Side-chain swaps in an antibody Fv against a Pseudomonas-like response regulator

The binder covered a surface made up of the target's N-terminal tail, nearby strands, and a helix with the loop that follows it, reaching across to the end of another helix. The target was a DNA-binding NtrC family response regulator from Pseudoxanthomonas, possibly just one domain of it. All structures were computed, and every binding outcome was judged from those models rather than measured.

Target sequence: MEKVRRVLFVEDEPDIAEVVADALSSEGFEVCVAANGRDALELLHTGIPFDSVITDVSMPDGVSGIDVAHEAARLNPAAKIIVASGHQLGHLPQLPERFEFIPKPYRLMGLLNAIS

Starting Fv: VH: QVQLVQSGAEVKKPGASVKVSCKASGYTFTRYAMHWVRQAPGQGLEWMGTIGPGPGQINYAQKFQGRVSMTRDTSTSTVYMELSSLRYEDTAVYYCARLSYVKGVVVRRNPSLILDYWGQGTLVTVSS VL: QSVLTQPASVSGSPGQSITISCTGTSSNIGRYDGVSWYQQHPGKAPKLMIYEVSKRPSGVSSRFSGSKSGNTASLTISGLQAEDEADYYCFSPDRNDIFVFGGGTKLTVL

Modelled complex:
């Protein structure tokens, strides 16, 4: 990897957020963590270009991870979008093909491979 | 060695438009957003808006909605700010400034955002 | 109109310490640890002096320090020197507006 890549990681569970953010940072990513969809949207709207966005579907403040994913894709069509859910893909709203779905629970290496 | 070089001073009449350019060098243009800030004579700094590298990454201060347009040209590493329907009170120095953030920090709140490099400023004078 | 409140002017003698306050709300200073401070000499563009409340960029003197308590941020300049005479602006992210500046403080040395 020749350039530092920026990741927006949206996770409402603090212990999970810390572990995953540490792993991403150890792999050389610049990581921004948002605890909910509203904070994620605020970060996206500051103009910071994210190369990847990883979001949980269900979040506490009424803004879904699907909403965050769509806004991220609108702002940066080249961004890699990863959606994590405990539900099977068939139980989610229809997702664009460019979004990558990862079932929860996911292994850390599986996540790292998906954003590489 | 980061540089933001702005276009030269302009004199305009009320009702006209002005387009100010900001050419960036010394960094990867597509990795940073650009902000526009103005300063009327003897007054403080006033944020006008931001333009990021993504096609939808444009946000204008509410005061300027409908009169300001920001564009960018990646091939020349240049950002533009156009202000229309000029008034006497639009007389000001207009600055571009690069938005950056502190990298490598796990943030419990929004990341620390800074305006780390500024252009030299462009004086726009609105007079009859 | 959301403007962070700064005193219009402060003054001090060479060698003294002075503090410039920046008071906002729970939507900006009180919400984020992202306050920055900018120095502007006449005719010049602003220069970043402090970020993340208290951090200094490379090349900025350790005489400049920052802090925050509640909705109020502070810039302290110790060992005041003639070249510190300038306008100083605080800047913060805002939940309702994207960013807000303070109204500015003119620092006069002697």
């Amino acid at each position: 990897m020749e350039k530092v890549r920026r990741v927006l990681f949206v996770e409402d569970e603090p212990d999970i957020a810390e572990v995953v953010a540490d792993a991403l940072s150890s792999e050389g990513f610049e990581v921004c963590v948002a605890a909910n969809g509203r904070d994620a949207l605020e970060l996206l709207h500051t103009g910071i270009p994210f190369d990847s966005v990883i979001t949980d579907v269900s979040m506490p403040d009424g803004v879904s991870g699907i909403d965050v994913a769509h806004e991220a894709a609108r702002l940066n069509p080249a961004a890699k979008i990863i959606v994590a859910s405990g539900h099977q893909l068939g139980h989610l709203p229809q997702l664009p093909e460019r979004f990558e779905f990862i079932p929860k629970p996911y292994r850390l290496m599986g996540l790292l491979n998906a954003i590489s | 060695q980061v540089q933001l070089v702005q276009s030269g001073a302009e004199v305009k009449k009320p009702g006209a438009s002005v387009k100010v350019s900001c050419k960036a060098s010394g960094y990867t243009f597509t990795r940073y957003a650009m902000h526009w800030v103005r300063q009327a004579p003897g007054q403080g700094l006033e944020w006008m808006g931001t333009i990021g590298p993504g096609p939808g990454q444009i946000n204008y201060a509410q005061k300027f909605q409908g009169r300001v347009s920001m564009t960018r040209d990646t091939s020349t590493s240049t950002v533009y700010m156009e202000l229309s329907s000029l008034r006497y009170e639009d007389t000001a120095v207009y600055y571009c400034a690069r938005l950056s953030y502190v990298k490598g920090v796990v943030v419990r709140r929004n990341p620390s955002l800074i305006l780390d490099y500024w252009g030299q400023g462009t004086l726009v004078t609105v007079s009859s | 109109q959301s403007v962070l409140t700064q005193p219009a002017s402060v003054s001090g003698s060479p060698g003294q310490s002075i503090t410039i306050s920046c008071t906002g709300t729970s939507s900006n200073i009180g919400r984020y640890d992202g306050v920055s401070w900018y120095q502007q000499h006449p005719g010049k563009a602003p220069k970043l002096m402090i970020y993340e409340v208290s951090k200094r960029p490379s090349g900025v003197s350790s005489r400049f320090s920052g802090s925050k308590s509640g909705n109020t941020a502070s810039l302290t300049i110790s060992g005041l020197q003639a070249e510190d005479e300038a306008d100083y602006y605080c800047f913060s992210p805002d939940r309702n507006d994207i960013f807000v500046f303070g109204g500015g403080t003119k620092l006069t040395v002697l």

Binder residues carry H: for the heavy chain or L: for the light chain, and target residues have no prefix. Numbering is sequential along each chain. Each variant was made from, and compared with, the best design up to that point, called the parent sequence.

The first variant combined H:G56D and H:Y101F. The glycine in CDR-H2 had grazed R74 and L75, while the tyrosine in CDR-H3 had hydrogen-bonded to R6 and rested on R6, C32 and I48. Predicted affinity increased, and both swaps were kept. H:D56 formed a salt bridge with R74, and H:F101 lay against R6, E30 and C32. The new charge pair may have helped, and the hydroxyl appeared dispensable, but the two effects were not separated.

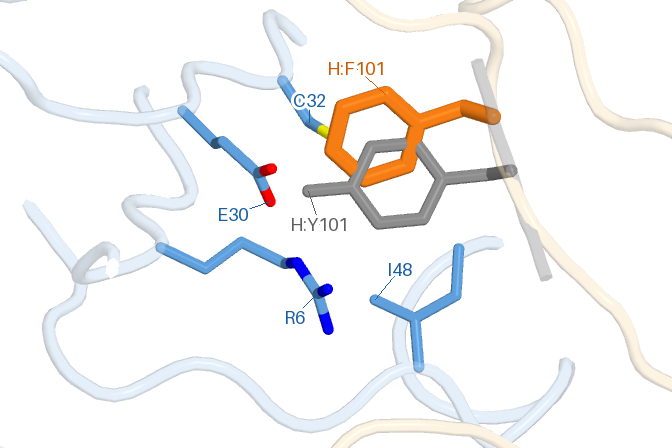
H:Y101F beside R6, E30, C32 and I48, with the old side chain gray, the new one orange and target residues blue. The close-ups each come from a single predicted structure, whose polar contacts are dashed; only those that persist from model to model count as bonds in the text.

Next came H:D56S and H:L99A, replacing the partner of R74 and a leucine that sat against T46 and I48. The variant was a far poorer predicted binder and was dropped. The model could not place it reliably on the target. Serine has no charge to offer R74, and alanine probably left a gap over T46 and I48; either could have contributed.

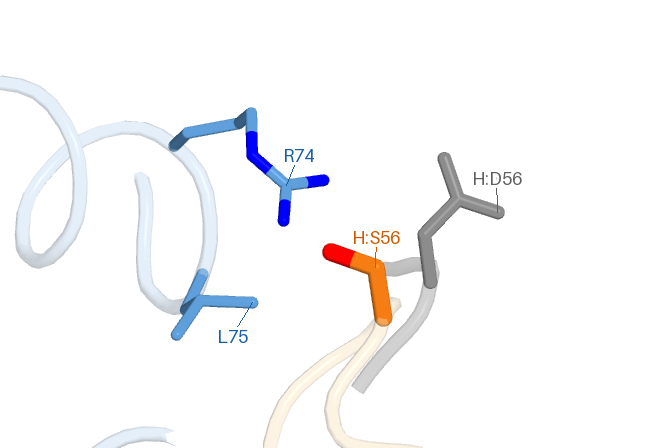
H:D56S near R74 and L75, with the variant laid onto the earlier design's pose.

H:P55L, H:L113K and L:I98L were tried together. The proline had touched L75 and P77, the leucine T46 and I48, and the isoleucine T46. The modelled interaction got much weaker, so the parent sequence stood. No dependable binding arrangement emerged. Putting a charged lysine against an uncharged patch was a plausible cause, though the other swaps could not be cleared.

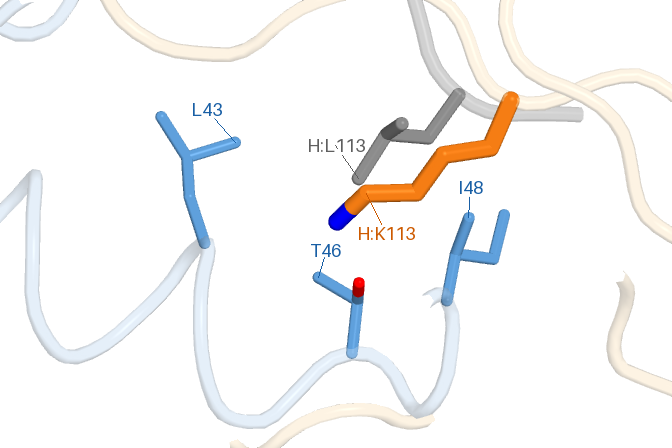
H:L113K with L43, T46 and I48.

Another variant carried H:A33V, H:T50L and H:P55I. H:A33 had rested on G47, H:T50 had touched T46 and hydrogen-bonded to its backbone, and H:P55 had lain against L75 and P77. Predicted affinity decreased, and none was retained. H:I55 gained a backbone hydrogen bond with L75, but H:L50 could not replace the threonine's bond. H:H35 also lost its bond to the T46 backbone, and H:Q57 one to L44. Extra bulk may have pushed these polar partners apart.

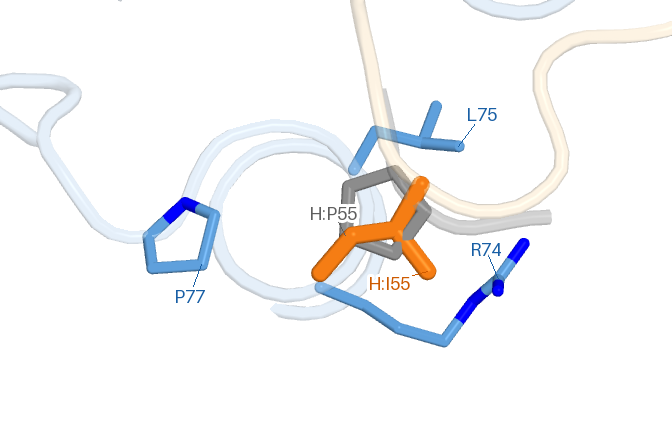
H:P55I with R74, L75 and P77.

H:T30A and H:F101G shortened a threonine at the edge of P49 and removed the ring lying on R6, E30 and C32. This pair was predicted to bind far more weakly and was set aside. Its position on the target was uncertain. Loss of the ring seemed the likelier cause, since glycine gives up that packing and can also loosen CDR-H3.

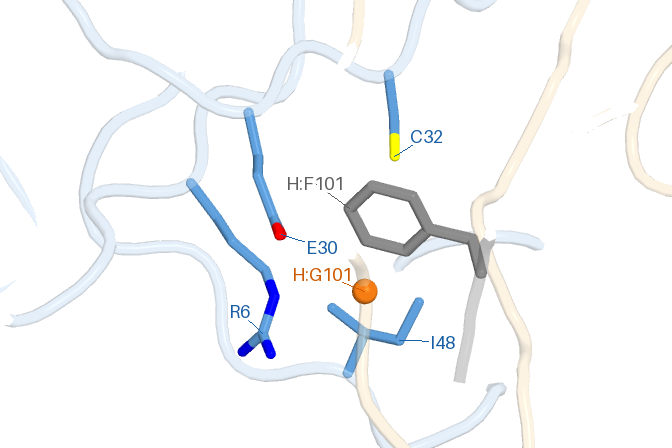
H:F101G with R6, E30, C32 and I48.

H:R31D reversed a single charge in CDR-H1. The arginine had formed a salt bridge with D51 and hydrogen bonds with the V4 backbone and, through its own backbone, with R6, but it also held a positive charge close to R6. The modelled interaction got stronger, and this became the parent sequence. H:D31 preserved those hydrogen bonds, settled against V4 and paired with K3. Relief of repulsion, together with the new salt bridge, probably outweighed losing D51. The H:D56 bridge to R74 was absent from this model.

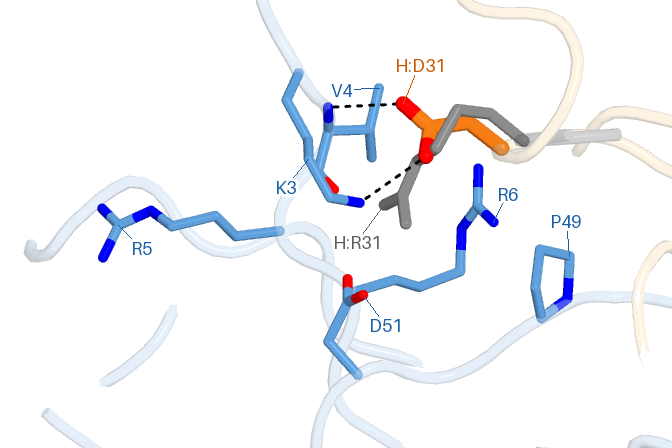
H:R31D among K3, V4, R5, R6, P49 and D51.

In CDR-H2, H:D56W and H:N59K replaced an aspartate that now only skimmed R74 and an asparagine hydrogen-bonded to the H45 backbone. Predicted affinity fell sharply, and neither was adopted. The tryptophan leaned on R74, but the lysine hardly reached H45, H:P55 lost its hold on R74 and L75, and H:Q57 lost its bond to L44. The larger side chains may have unseated the loop.

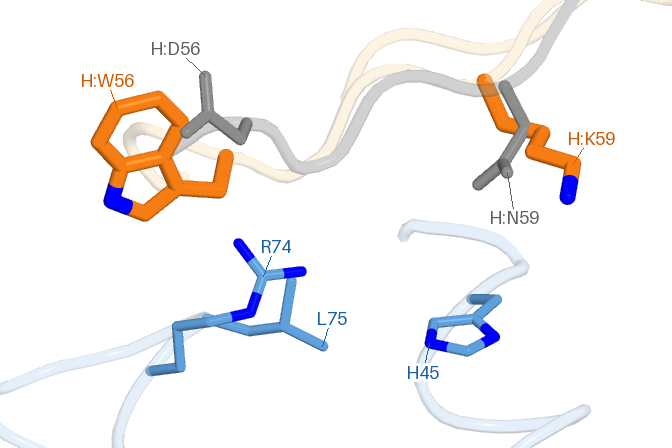
H:D56W and H:N59K with H45, R74 and L75.

The following variant joined H:T28N, H:Q57N and L:P93S. The threonine had brushed M1 and E2, and the proline had no consistent target contact. The glutamine had touched G47 and L75 and hydrogen-bonded to the backbones of L44, G47 and I48. The result was a better predicted binder, and all three swaps went forward. H:N57 retained only the G47 bond and the L75 contact, H:N28 remained peripheral, and L:S93 stayed clear of the target. These contacts did not explain the gain.

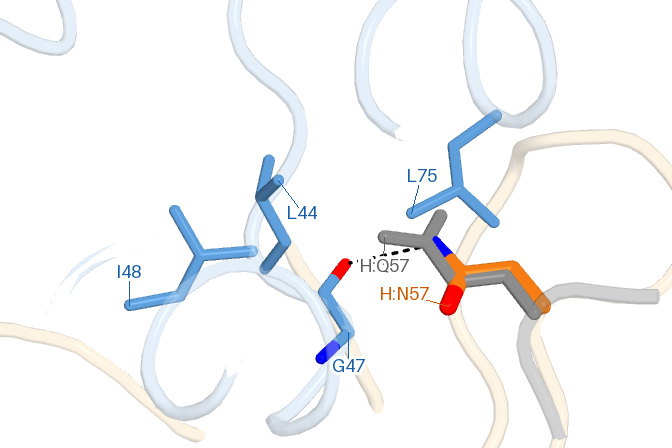
H:Q57N with L44, G47, I48 and L75.

H:T30D and H:V106P altered residues on the rim, one just reaching P49 and the other A21 and D22. This variant was predicted to bind more tightly and became the parent sequence. H:D30 and H:P106 still made only glancing contacts, and L:Y32 lost a hydrogen bond to E42. Proline might have stiffened CDR-H3, or aspartate suited the basic N-terminal region, but the contacts offered no clear reason.

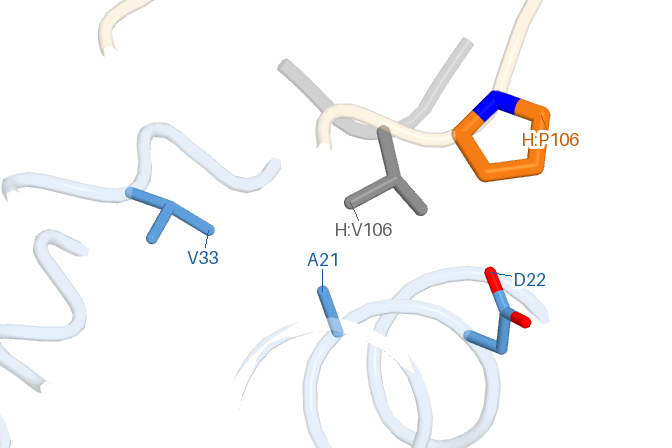
H:V106P near A21, D22 and V33.

H:G26V and H:G52A added side chains to glycines that had lightly touched M1 and G47, respectively. The modelled interaction got much weaker, and both glycines stayed. H:V26 remained marginal, while H:A52 pressed on G47. H:T50 lost its hold on T46, and H:N57 its bond to the G47 backbone. Even a methyl group may have been too much where the chains approached so closely, although an effect of H:G26V on loop shape remained possible.

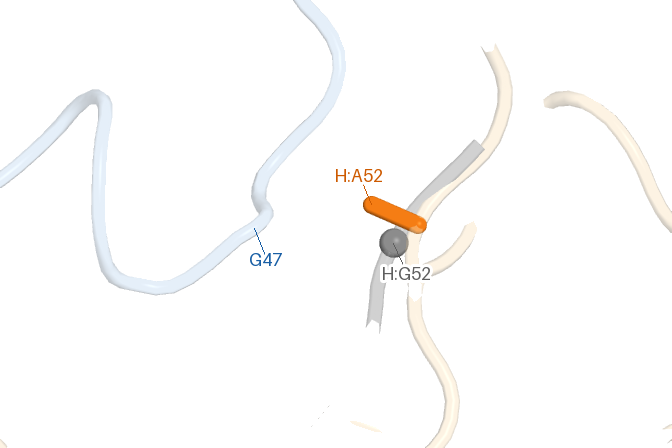
H:G52A opposite G47.

H:N59Q lengthened the asparagine bonded to the H45 backbone, and H:L113G removed the leucine then covering L43 and T46. Together they gave a much poorer predicted binder, which was discarded. H:Q59 touched H45 without the hydrogen bond, H:G113 made no lasting contact, and L:R31 lost its salt bridge with E42. Both precise polar reach and nonpolar cover appeared to have been sacrificed.

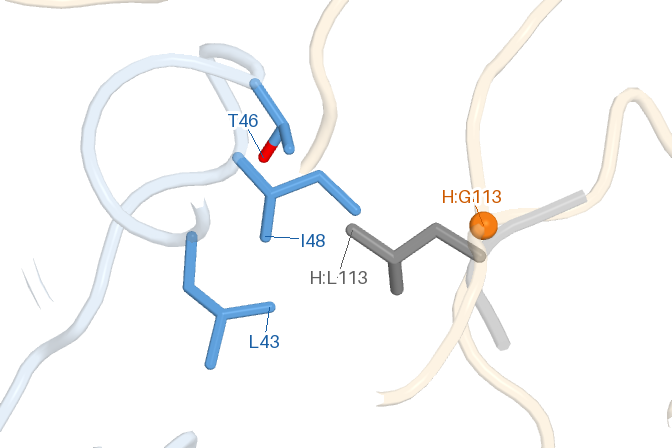
H:L113G with L43, T46 and I48.

H:D56F was tested alone, in a parent sequence whose aspartate again formed a salt bridge with R74. Predicted affinity was essentially unchanged, and the aspartate was kept. The phenylalanine lay against R74, while at E42 a hydrogen bond from L:Y32 appeared and the L:R31 salt bridge disappeared. An aromatic ring can interact favorably with arginine, so the packing may have compensated. Negative charge was evidently not required here.

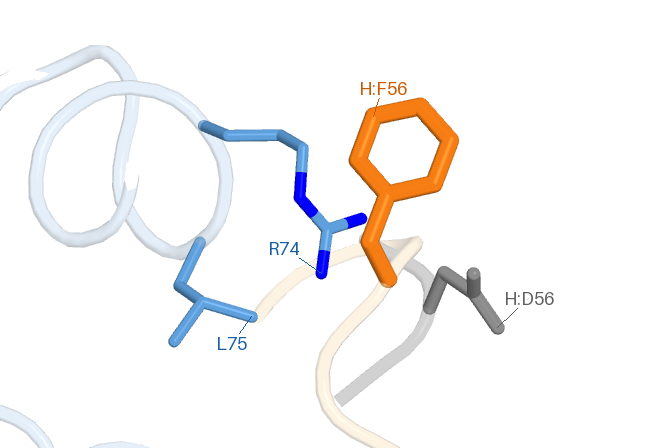
H:D56F with R74 and L75.

H:Y27I, H:P53L and H:R108I replaced a tyrosine grazing M1, a proline resting on P49 and an arginine grazing E18. The variant was predicted to bind more weakly and was not carried forward. H:I27 and H:L53 kept similar contacts, whereas H:I108 touched C32 and made backbone hydrogen bonds with V31 and V33. Meanwhile H:P111 left C32, H:F101 left E30, and L:R95 no longer rested on R38. CDR-H3 seemed to have rearranged, gaining strand pairing at the expense of existing packing.

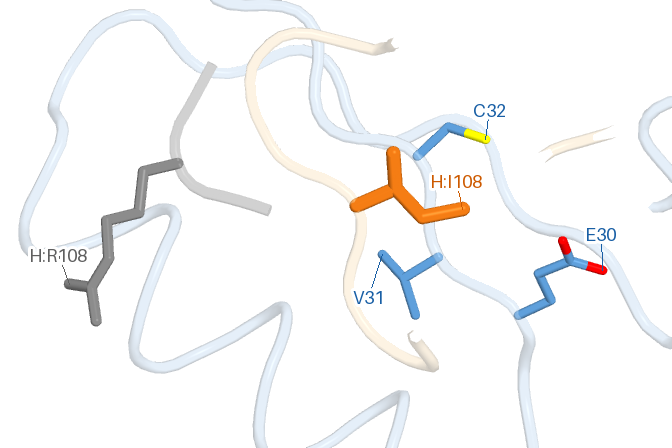
H:R108I with E30, V31 and C32, the old binder laid onto the new pose.

Within CDR-H3, H:L99Q, H:R109M and H:L113R were combined. H:L99 had touched T46, H:R109 had skimmed V33, and H:L113 had covered L43 and T46. Predicted affinity decreased steeply, leaving the parent sequence in place. The complex could not be modelled with confidence. Polar and charged replacements for the leucines probably suited this patch poorly, in keeping with the earlier variants at these positions, though none isolated either leucine.

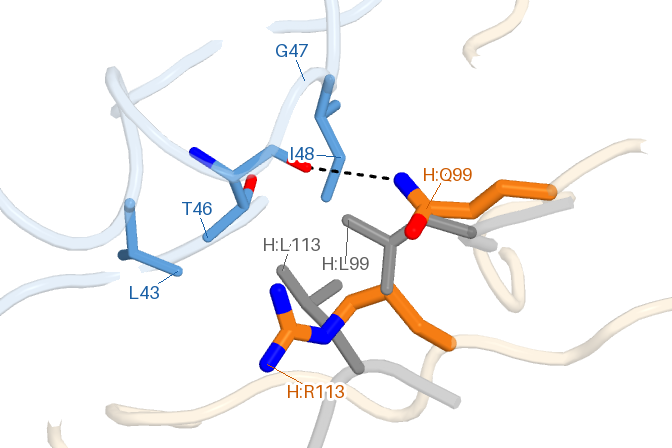
H:L113R and H:L99Q with L43, T46, G47 and I48.

H:D31R, H:N57Q and H:F101Y restored three starting residues. The aspartate had engaged K3, V4 and R6, the asparagine G47 and L75, and the phenylalanine E30, V31 and C32. The modelled interaction became far weaker, and the reversions were rejected. No trustworthy pose was found. Renewed repulsion near R6 would fit the earlier single swap at H:31, but the shares of the other two were unknown.

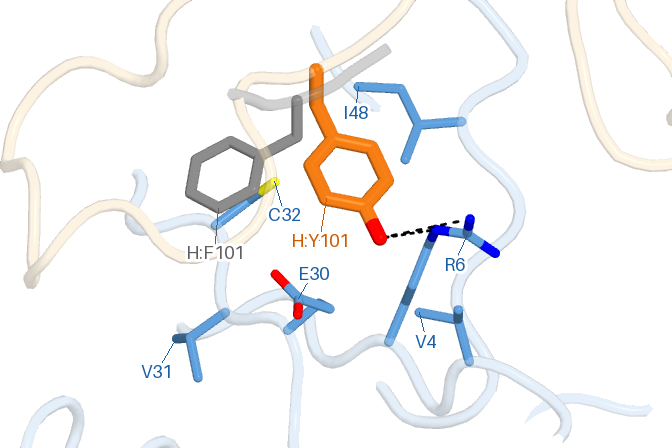
H:F101Y with V4, R6, E30, V31, C32 and I48.

H:Y27P and H:Y32L replaced CDR-H1 tyrosines with only light contacts, the first to M1 and the second to V4, R6 and P49. This was a far poorer predicted binder, and both tyrosines were retained. Neither new residue held a contact, and H:D31 lost its packing on V4 and its hydrogen bonds to V4 and R6. One or both rings may have supported the loop shape that positioned the aspartate.

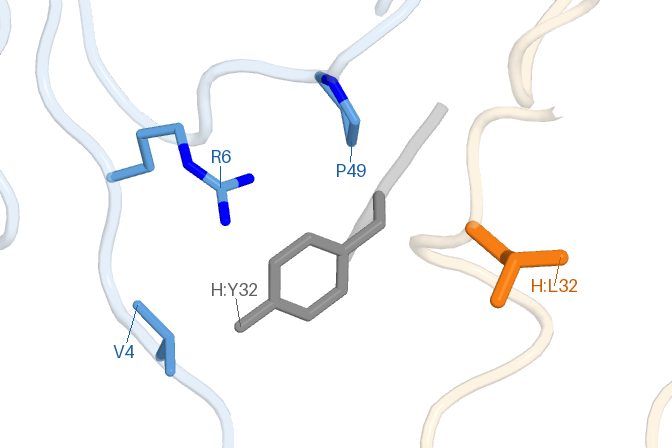
H:Y32L with V4, R6 and P49.

The best design overall carried H:T28N, H:T30D, H:R31D, H:G56D, H:Q57N, H:Y101F, H:V106P and L:P93S. It was predicted to bind far more tightly than the starting Fv, with a confidently modelled interface.

Final Fv: VH: QVQLVQSGAEVKKPGASVKVSCKASGYNFDDYAMHWVRQAPGQGLEWMGTIGPGPDNINYAQKFQGRVSMTRDTSTSTVYMELSSLRYEDTAVYYCARLSFVKGVPVRRNPSLILDYWGQGTLVTVSS VL: QSVLTQPASVSGSPGQSITISCTGTSSNIGRYDGVSWYQQHPGKAPKLMIYEVSKRPSGVSSRFSGSKSGNTASLTISGLQAEDEADYYCFSSDRNDIFVFGGGTKLTVL

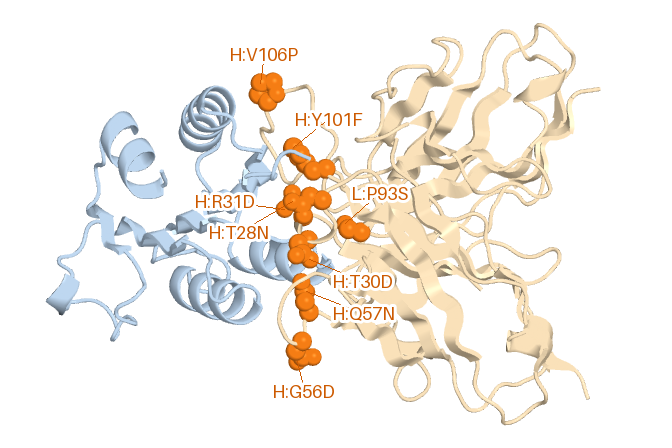
The whole final complex, with the target pale blue, the binder pale orange and side chains that differ from the start shown as orange spheres.

The predictions favored close backbone recognition of the target's H45 to G47 stretch. H:H35, H:T50, H:N57 and H:N59 supplied the hydrogen bonds, with small H:A33 and H:G52 leaving room. Nonpolar side chains surrounded them: H:L99, H:L113, L:I98 and L:F99 on T46, H:P111 on C32 and L43, and H:P53 and H:P55 on P49 and P77. The E30 to C32 strand suited an aromatic ring at H:101.

At the edges, the models favored an acidic H:31 facing K3 and R6, the only gain traced to a single swap. Basic L:R31 and L:R95 paired with D39 and E42, and H:N110 bonded to A35 and D39, though these three were never varied. R74 accepted aspartate or phenylalanine at H:56 about equally. Largely on the evidence of combined swaps, the predictions argued against positive charge beside R6, added bulk around T46 and G47, shrinking or polarizing the CDR-H3 leucines, and removing the ring at H:101 or the CDR-H1 tyrosines.